Designing a minibinder against a PqqD family protein

A phenylalanine on a helix, with leucines and valines for company and arginines nearby, marks this site on a PqqD family protein from the Bacteroidota/Chlorobiota group. The binder has 75 residues. Every structure and binding effect here comes from a computer prediction, and none is measured.

Target sequence: MEMFKKKNIYEGLNLLDLKPVRTFEFVIQDDYKVTLLIPKFRDKILGKYLQPIIKKKFFKVKLDTLGSFVWLNCDGQTTVRELAEKLKKQFGDAAEPADERVARFIQQLYRGDCITFNI

Starting binder: DDNVEDILDFLRILAKVAKNKKIYDKFKSLAEKVKSKEKKKDDEIGFSVYLNLIDFFYEINKLKSALEEEFEKSQ

A model of the two together, with the target as the first chain:
């Protein structure tokens, strides 16, 4: 059996028109930055046998101010284009180049299963 | 920094149970990449620093899936 590959079911679509939706839990810290809780195991066979020896069930990934803002707006109703516009409006030059940075961040979140997309 | 050590610990555990040398070597190679990124201090606060961790998470998930298949076959 071949290894599972993440299929690009969005091939032929413009990323900027997709609407990201969060898939993992997160915590908003006291400094208002988001910490992602990325499960080390999901209901899989390795988790059954290895979970008892793993001290921490999640990887904790703290996002910076800009990343936290984008993440919180990944509500399944906001396009990537709109995310970049919101980021630029909120943070001005500190967000630039906003389109490129948001698009890259969204693609990386998708590769890491942190988001999916509403179409 | 706690994340880097946690990731390395997790990779060691996964490598320990790998019976396939190719999968074992990939876990070891990924661990070296994670160590290499820890030694590069990036003082700039921004997207790219935290995005690198998510990229490692993607690679970890690929290797976990391969290992899970191997483990299932050995049942």
């Amino acid at each position: 059996m071949e290894m599972f590959k993440k299929k690009n079911i969005y091939e032929g679509l413009n990323l900027l028109d997709l609407k990201p939706v969060r898939t993992f839990e997160f915590v908003i810290q006291d400094d208002y930055k988001v910490t992602l809780l990325i499960p080390k195991f999901r209901d899989k066979i390795l988790g059954k046998y290895l979970q008892p020896i793993i001290k921490k069930k999640f990887f904790k990934v703290k996002l910076d101010t800009l990343g936290s803002f984008v993440w919180l707006n990944c509500d399944g109703q906001t396009t990537v284009r709109e995310l970049a516009e919101k980021l630029k409006k909120q943070f001005g030059d500190a967000a630039e180049p906003a389109d490129e940075r948001v698009a890259r961040f969204i693609q990386q979140l998708y590769r890491g299963d942190c988001i999916t997309f509403n179409i | 920094d706690d994340n880097v050590e946690d990731i390395l610990d997790f990779l060691r555990i996964l490598a320990k149970v790998a019976k396939n040398k190719k999968i074992y070597d990939k876990f070891k190679s990924l661990a070296e990449k994670v160590k290499s990124k820890e030694k590069k201090k990036d003082d700039e606060i921004g997207f790219s620093v935290y995005l690198n961790l998510i990229d490692f998470f993607y690679e970890i998930n690929k290797l976990k899936s391969a290992l899970e298949e191997e483990f299932e076959k050995s049942q």

Each design is made from, and compared with, the best so far, called the reference. All changes are in the binder.

Q: What do V17A and Y50D do to the starting binder?

A: Predicted binding is stronger, and this becomes the reference. A17 still touches target L50. Loop residue 50 leaves target K62, L63 and D64 for V61, while binder S48 gains a hydrogen bond to the target's K62 backbone. Removing the ring may let the loop settle, though neither change is isolated.

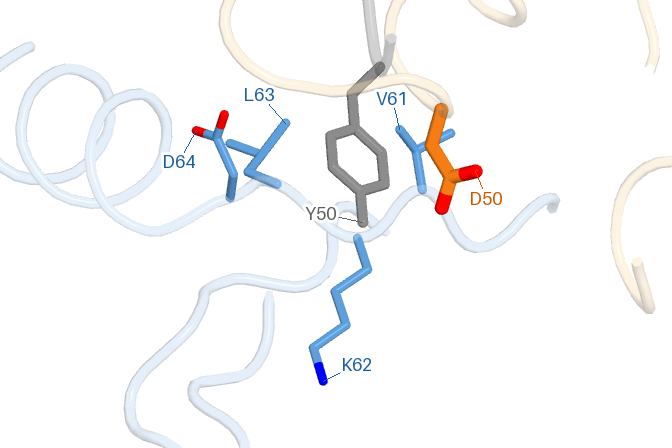
Y50D beside target V61, K62, L63 and D64, with the old side chain gray, the new orange and target residues blue. Here and below, any dashes link polar atoms that lie close in one sampled model; only those that persist from model to model count as bonds in the text.

Q: How does I13F, in the first helix, fare?

A: It is predicted to be tolerated, and the reference stays. Isoleucine only grazes target I53 and I54, whereas phenylalanine rests against both and L50. The added contact brings no clear gain.

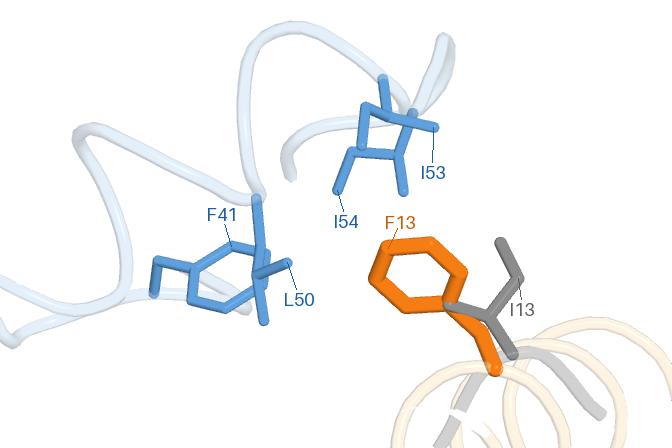
I13F with target F41, L50, I53 and I54.

Q: What about G46S with E68D?

A: The design is level by the score and is not kept. Loop residue 46 remains marginal near target R101. In the third helix, D68 preserves glutamate's contact with target K44 and hydrogen bond to the L46 backbone, so little is altered.

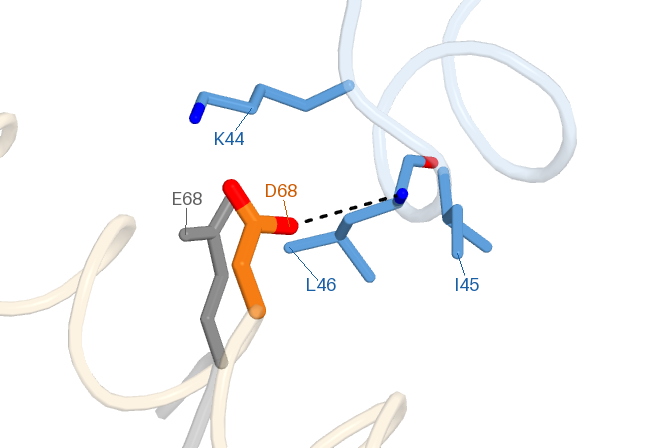
E68D with target K44, I45 and L46.

Q: What follows from E59G, in the third helix?

A: It is expected to reduce affinity, so E59 stays. The salt bridge to target R111 disappears, as do binder S48's contacts. Both the lost charge and glycine's tendency to loosen helices could contribute.

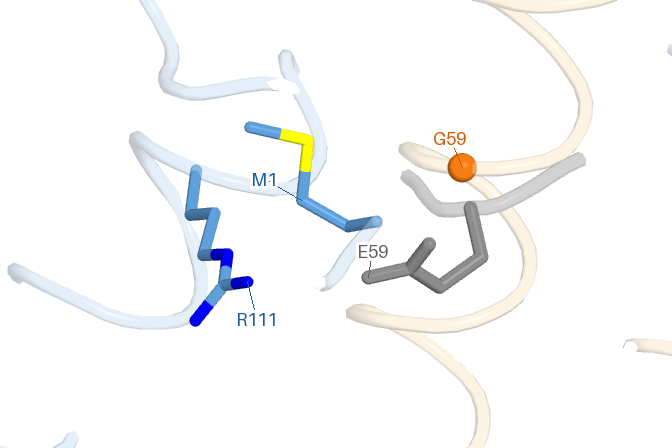
E59G with target M1 and R111.

Q: And I45V with F57M?

A: Predicted binding is about the same, leaving the reference in place. Loop residue 45 keeps its backbone hydrogen bond to target R101, its side chain shifting from R104 to R101. In the third helix, M57 loses target V61 but still covers I38 and F59. Similar hydrophobic groups seem to suffice.

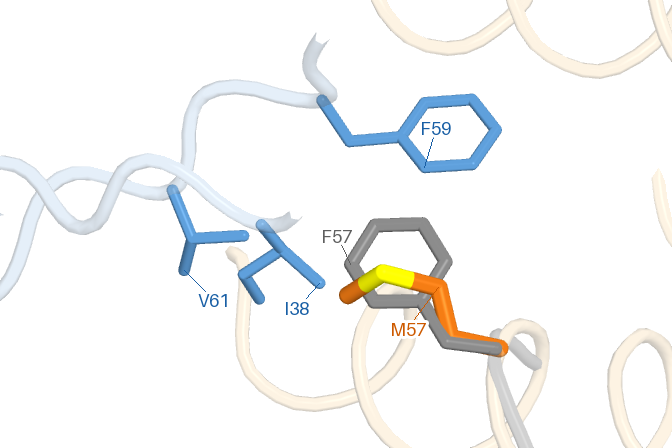
F57M with target I38, F59 and V61.

Q: What happens with D6P and Y58W?

A: The design is inferior by the score and is dropped. Proline in the first helix removes a salt bridge to target K40 and most contact with F59. In the third, W58 retains target K5 but trades R111 for F4 and K6. Either change could be responsible.

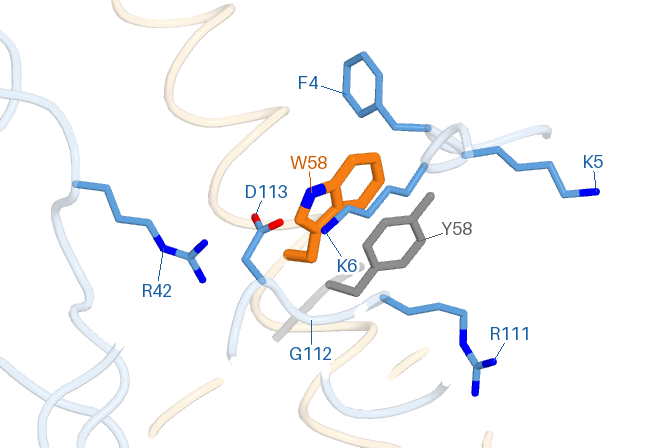
Y58W with target F4, K5, K6, R42, R111, G112 and D113.

Q: How do E68V and E72N, near the binder's C-terminus, compare?

A: They are predicted to be tolerated, but are not adopted. V68 touches target L46 without glutamate's hydrogen bond or K44 contact, and N72 largely withdraws from target I45. These contacts appear dispensable.

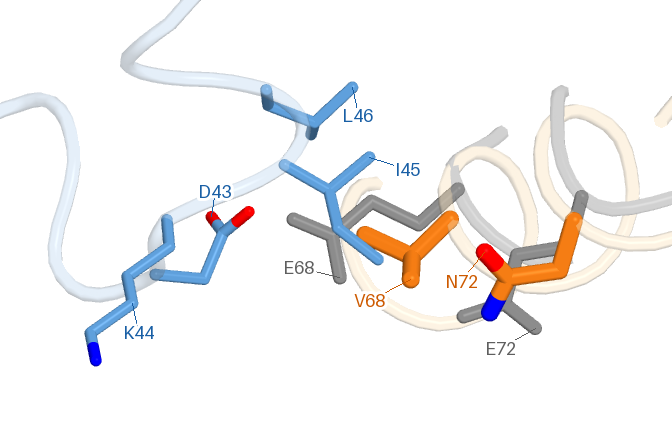
E68V and E72N with target D43, K44, I45 and L46.

Q: What does D55P do in the third helix?

A: It is expected to enhance affinity greatly, and becomes the reference. Aspartate's salt bridge with target R111 gives way to a proline ring lying against Q108 and R111. Binder F47 also gains a backbone hydrogen bond to target D64. Proline often disrupts helices, but this close to the helix's start it may fix a useful shape while supplying a compact nonpolar surface.

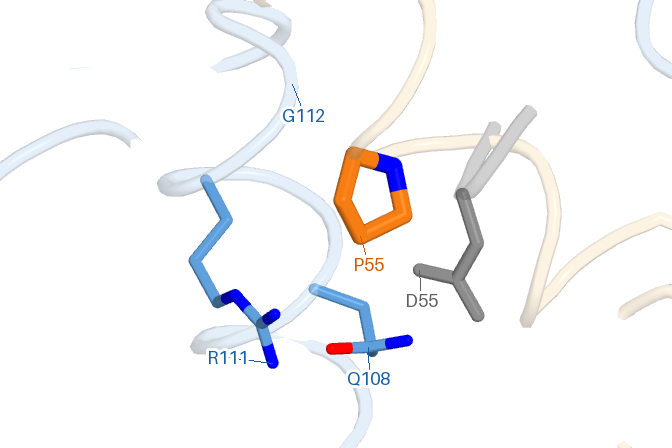
D55P with target Q108, R111 and G112.

Q: What comes of N52Q with P55D?

A: Predicted binding is much weaker, and both are discarded. Residue 52 loses a faint contact with target Q108. D55 hydrogen-bonds to Q108 and pairs with R111, but a backbone bond between binder F47 and target D64 goes. Given the previous design, losing proline is the likelier cause.

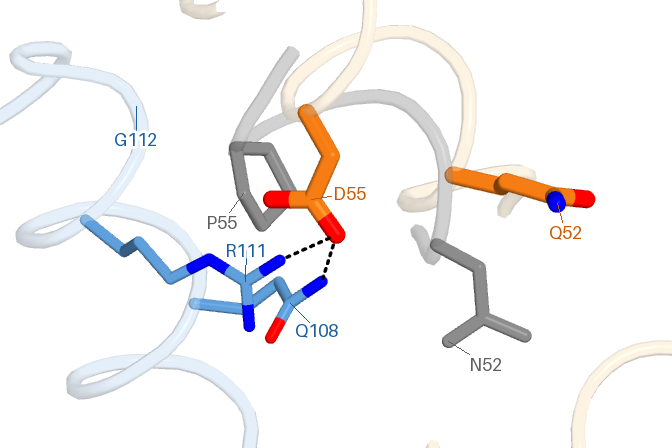
P55D and N52Q with target Q108, R111 and G112.

Q: How does L51A, early in the third helix, fare?

A: It is predicted to be damaging, so L51 stays. Leucine lies against target F105 and Q108, while alanine scarcely reaches Q108 and loses the backbone hydrogen bond to it. This hydrophobic patch probably needs a longer side chain.

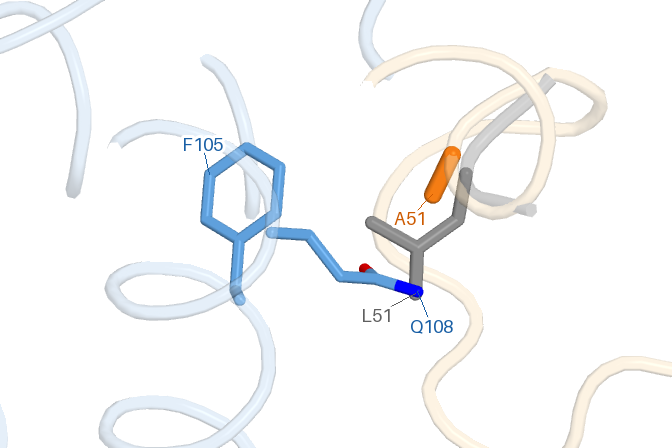
L51A with target F105 and Q108.

Q: What about E44G, in the loop?

A: No clear shift in affinity is predicted, and the reference stands. Both residues merely brush target R101, so the glutamate seems to contribute little.

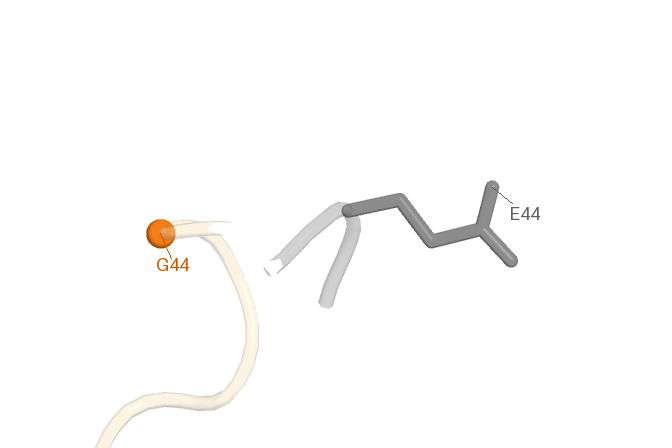
E44G, with the old binder overlaid on the new pose and no target residue near enough to draw.

Q: And I45E, next door?

A: The design is inferior by the score and is set aside. Isoleucine rests along target R101 and R104, with a backbone hydrogen bond to R101. Glutamate holds neither, despite its complementary charge. Since valine is tolerated, the position probably favors a nonpolar group against the arginines' hydrocarbon stems.

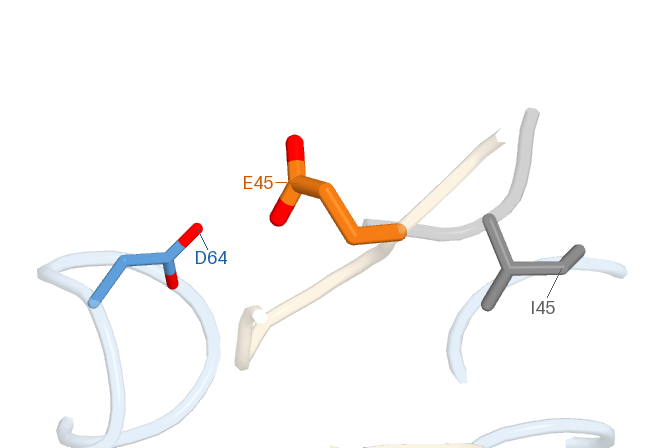
I45E with target D64, the old binder overlaid on the new pose.

Q: What does F71I do, late in the third helix?

A: Predicted binding is essentially unchanged, and F71 stays. The phenylalanine has no lasting target contact in the reference, and isoleucine only skims target L46, so little seems at stake.

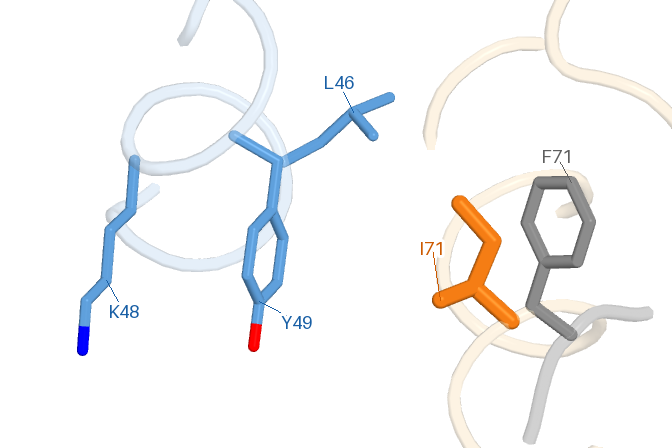
F71I with target L46, K48 and Y49.

Q: What results from K26W with P55D?

A: The pair is predicted to be severely damaging and is dropped. In the second helix, W26 loses lysine's contact with target M3. D55 again forms a salt bridge to R111, without proline's fit against Q108. Tryptophan may share the blame, but both reversals of the proline cost heavily.

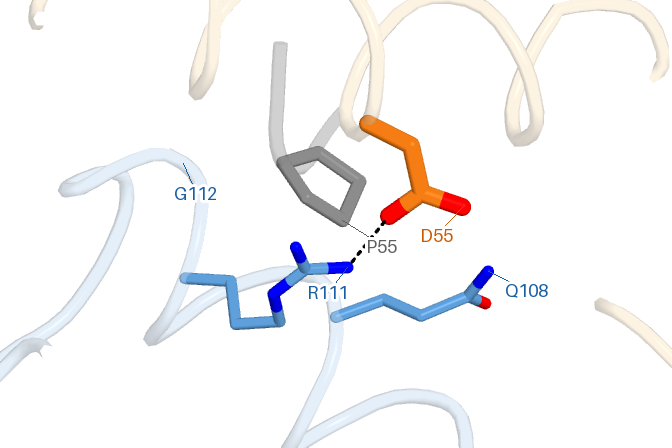
P55D with target Q108, R111 and G112.

Q: How does K33R, in the second helix, compare?

A: It is level by the score and is not retained. Lysine has no persistent target partner, whereas arginine forms a salt bridge with target E2 but also approaches the positive K5. Attraction and repulsion may cancel.

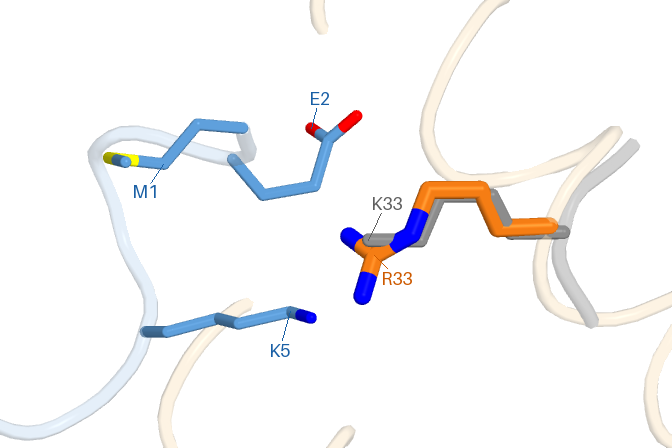
K33R with target M1, E2 and K5.

Q: What happens with F47G and L67A?

A: They are expected to reduce affinity sharply, and the reference holds. Loop residue F47 sits among target L66, G67, L87, R101, V102 and F105, its backbone hydrogen-bonded to D64. Glycine loses that pocket and those bonds. Position 67 makes no steady contact either way, so the missing ring is the probable cause, though it is not tested alone.

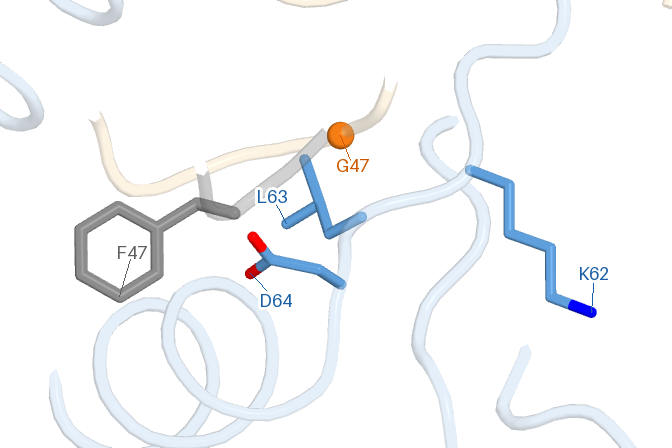
F47G with target K62, L63 and D64, the old binder overlaid on the new pose.

Q: What about S48Y with A66F?

A: Predicted binding is far weaker, and neither is kept. In the loop, Y48 touches target V61 but gives up serine's hydrogen bond to the K62 backbone and its contact with L63. Helix residue 66 meets target F4 in both forms. Tyrosine may be too bulky for the loop, but the two effects cannot be separated.

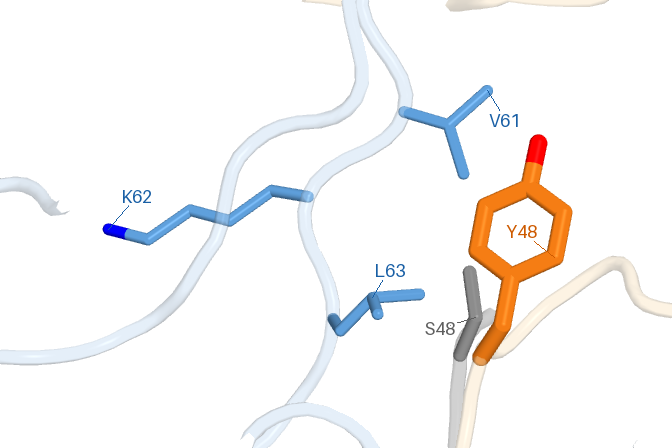
S48Y with target V61, K62 and L63.

The best design overall carries V17A, Y50D and D55P. It is far superior to the start by the score, and its interface is predicted with confidence.

Final binder: DDNVEDILDFLRILAKAAKNKKIYDKFKSLAEKVKSKEKKKDDEIGFSVDLNLIPFFYEINKLKSALEEEFEKSQ

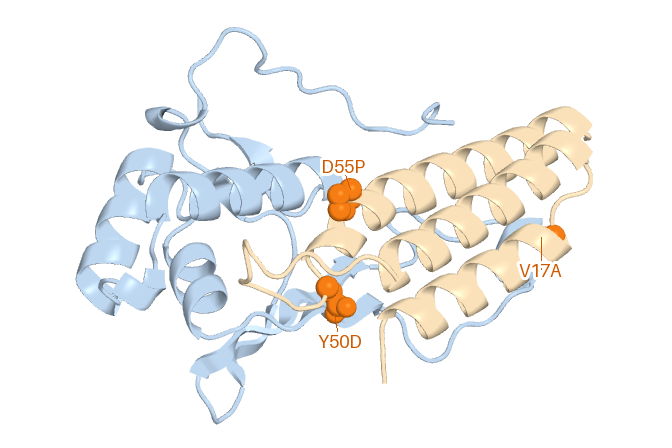
The final complex, with the target pale blue, the binder pale orange and side chains differing from the start as orange spheres.

For this target, the predictions favor a hydrophobic core held by a well-seated loop. That means an aromatic ring at binder position 47 in the pocket by target F105, leucine at 51 beside it, and a branched nonpolar residue at 45 near target R101. At 55 they strongly prefer proline to aspartate against target Q108 and R111. With less certainty, they favor a small hydrogen-bonding residue at 48 and aspartate over tyrosine at 50. Binder F10, never varied, and a hydrophobic residue at 57 cover a second patch around target F59.

The predictions argue against trimming 47 or 51, placing glutamate at 45 or glycine at 59, and making the paired changes D6P with Y58W or S48Y with A66F. Extra contacts at 13 or 33 bring no clear predicted benefit, and positions 44, 46, 68, 71 and 72 accept the substitutions tried.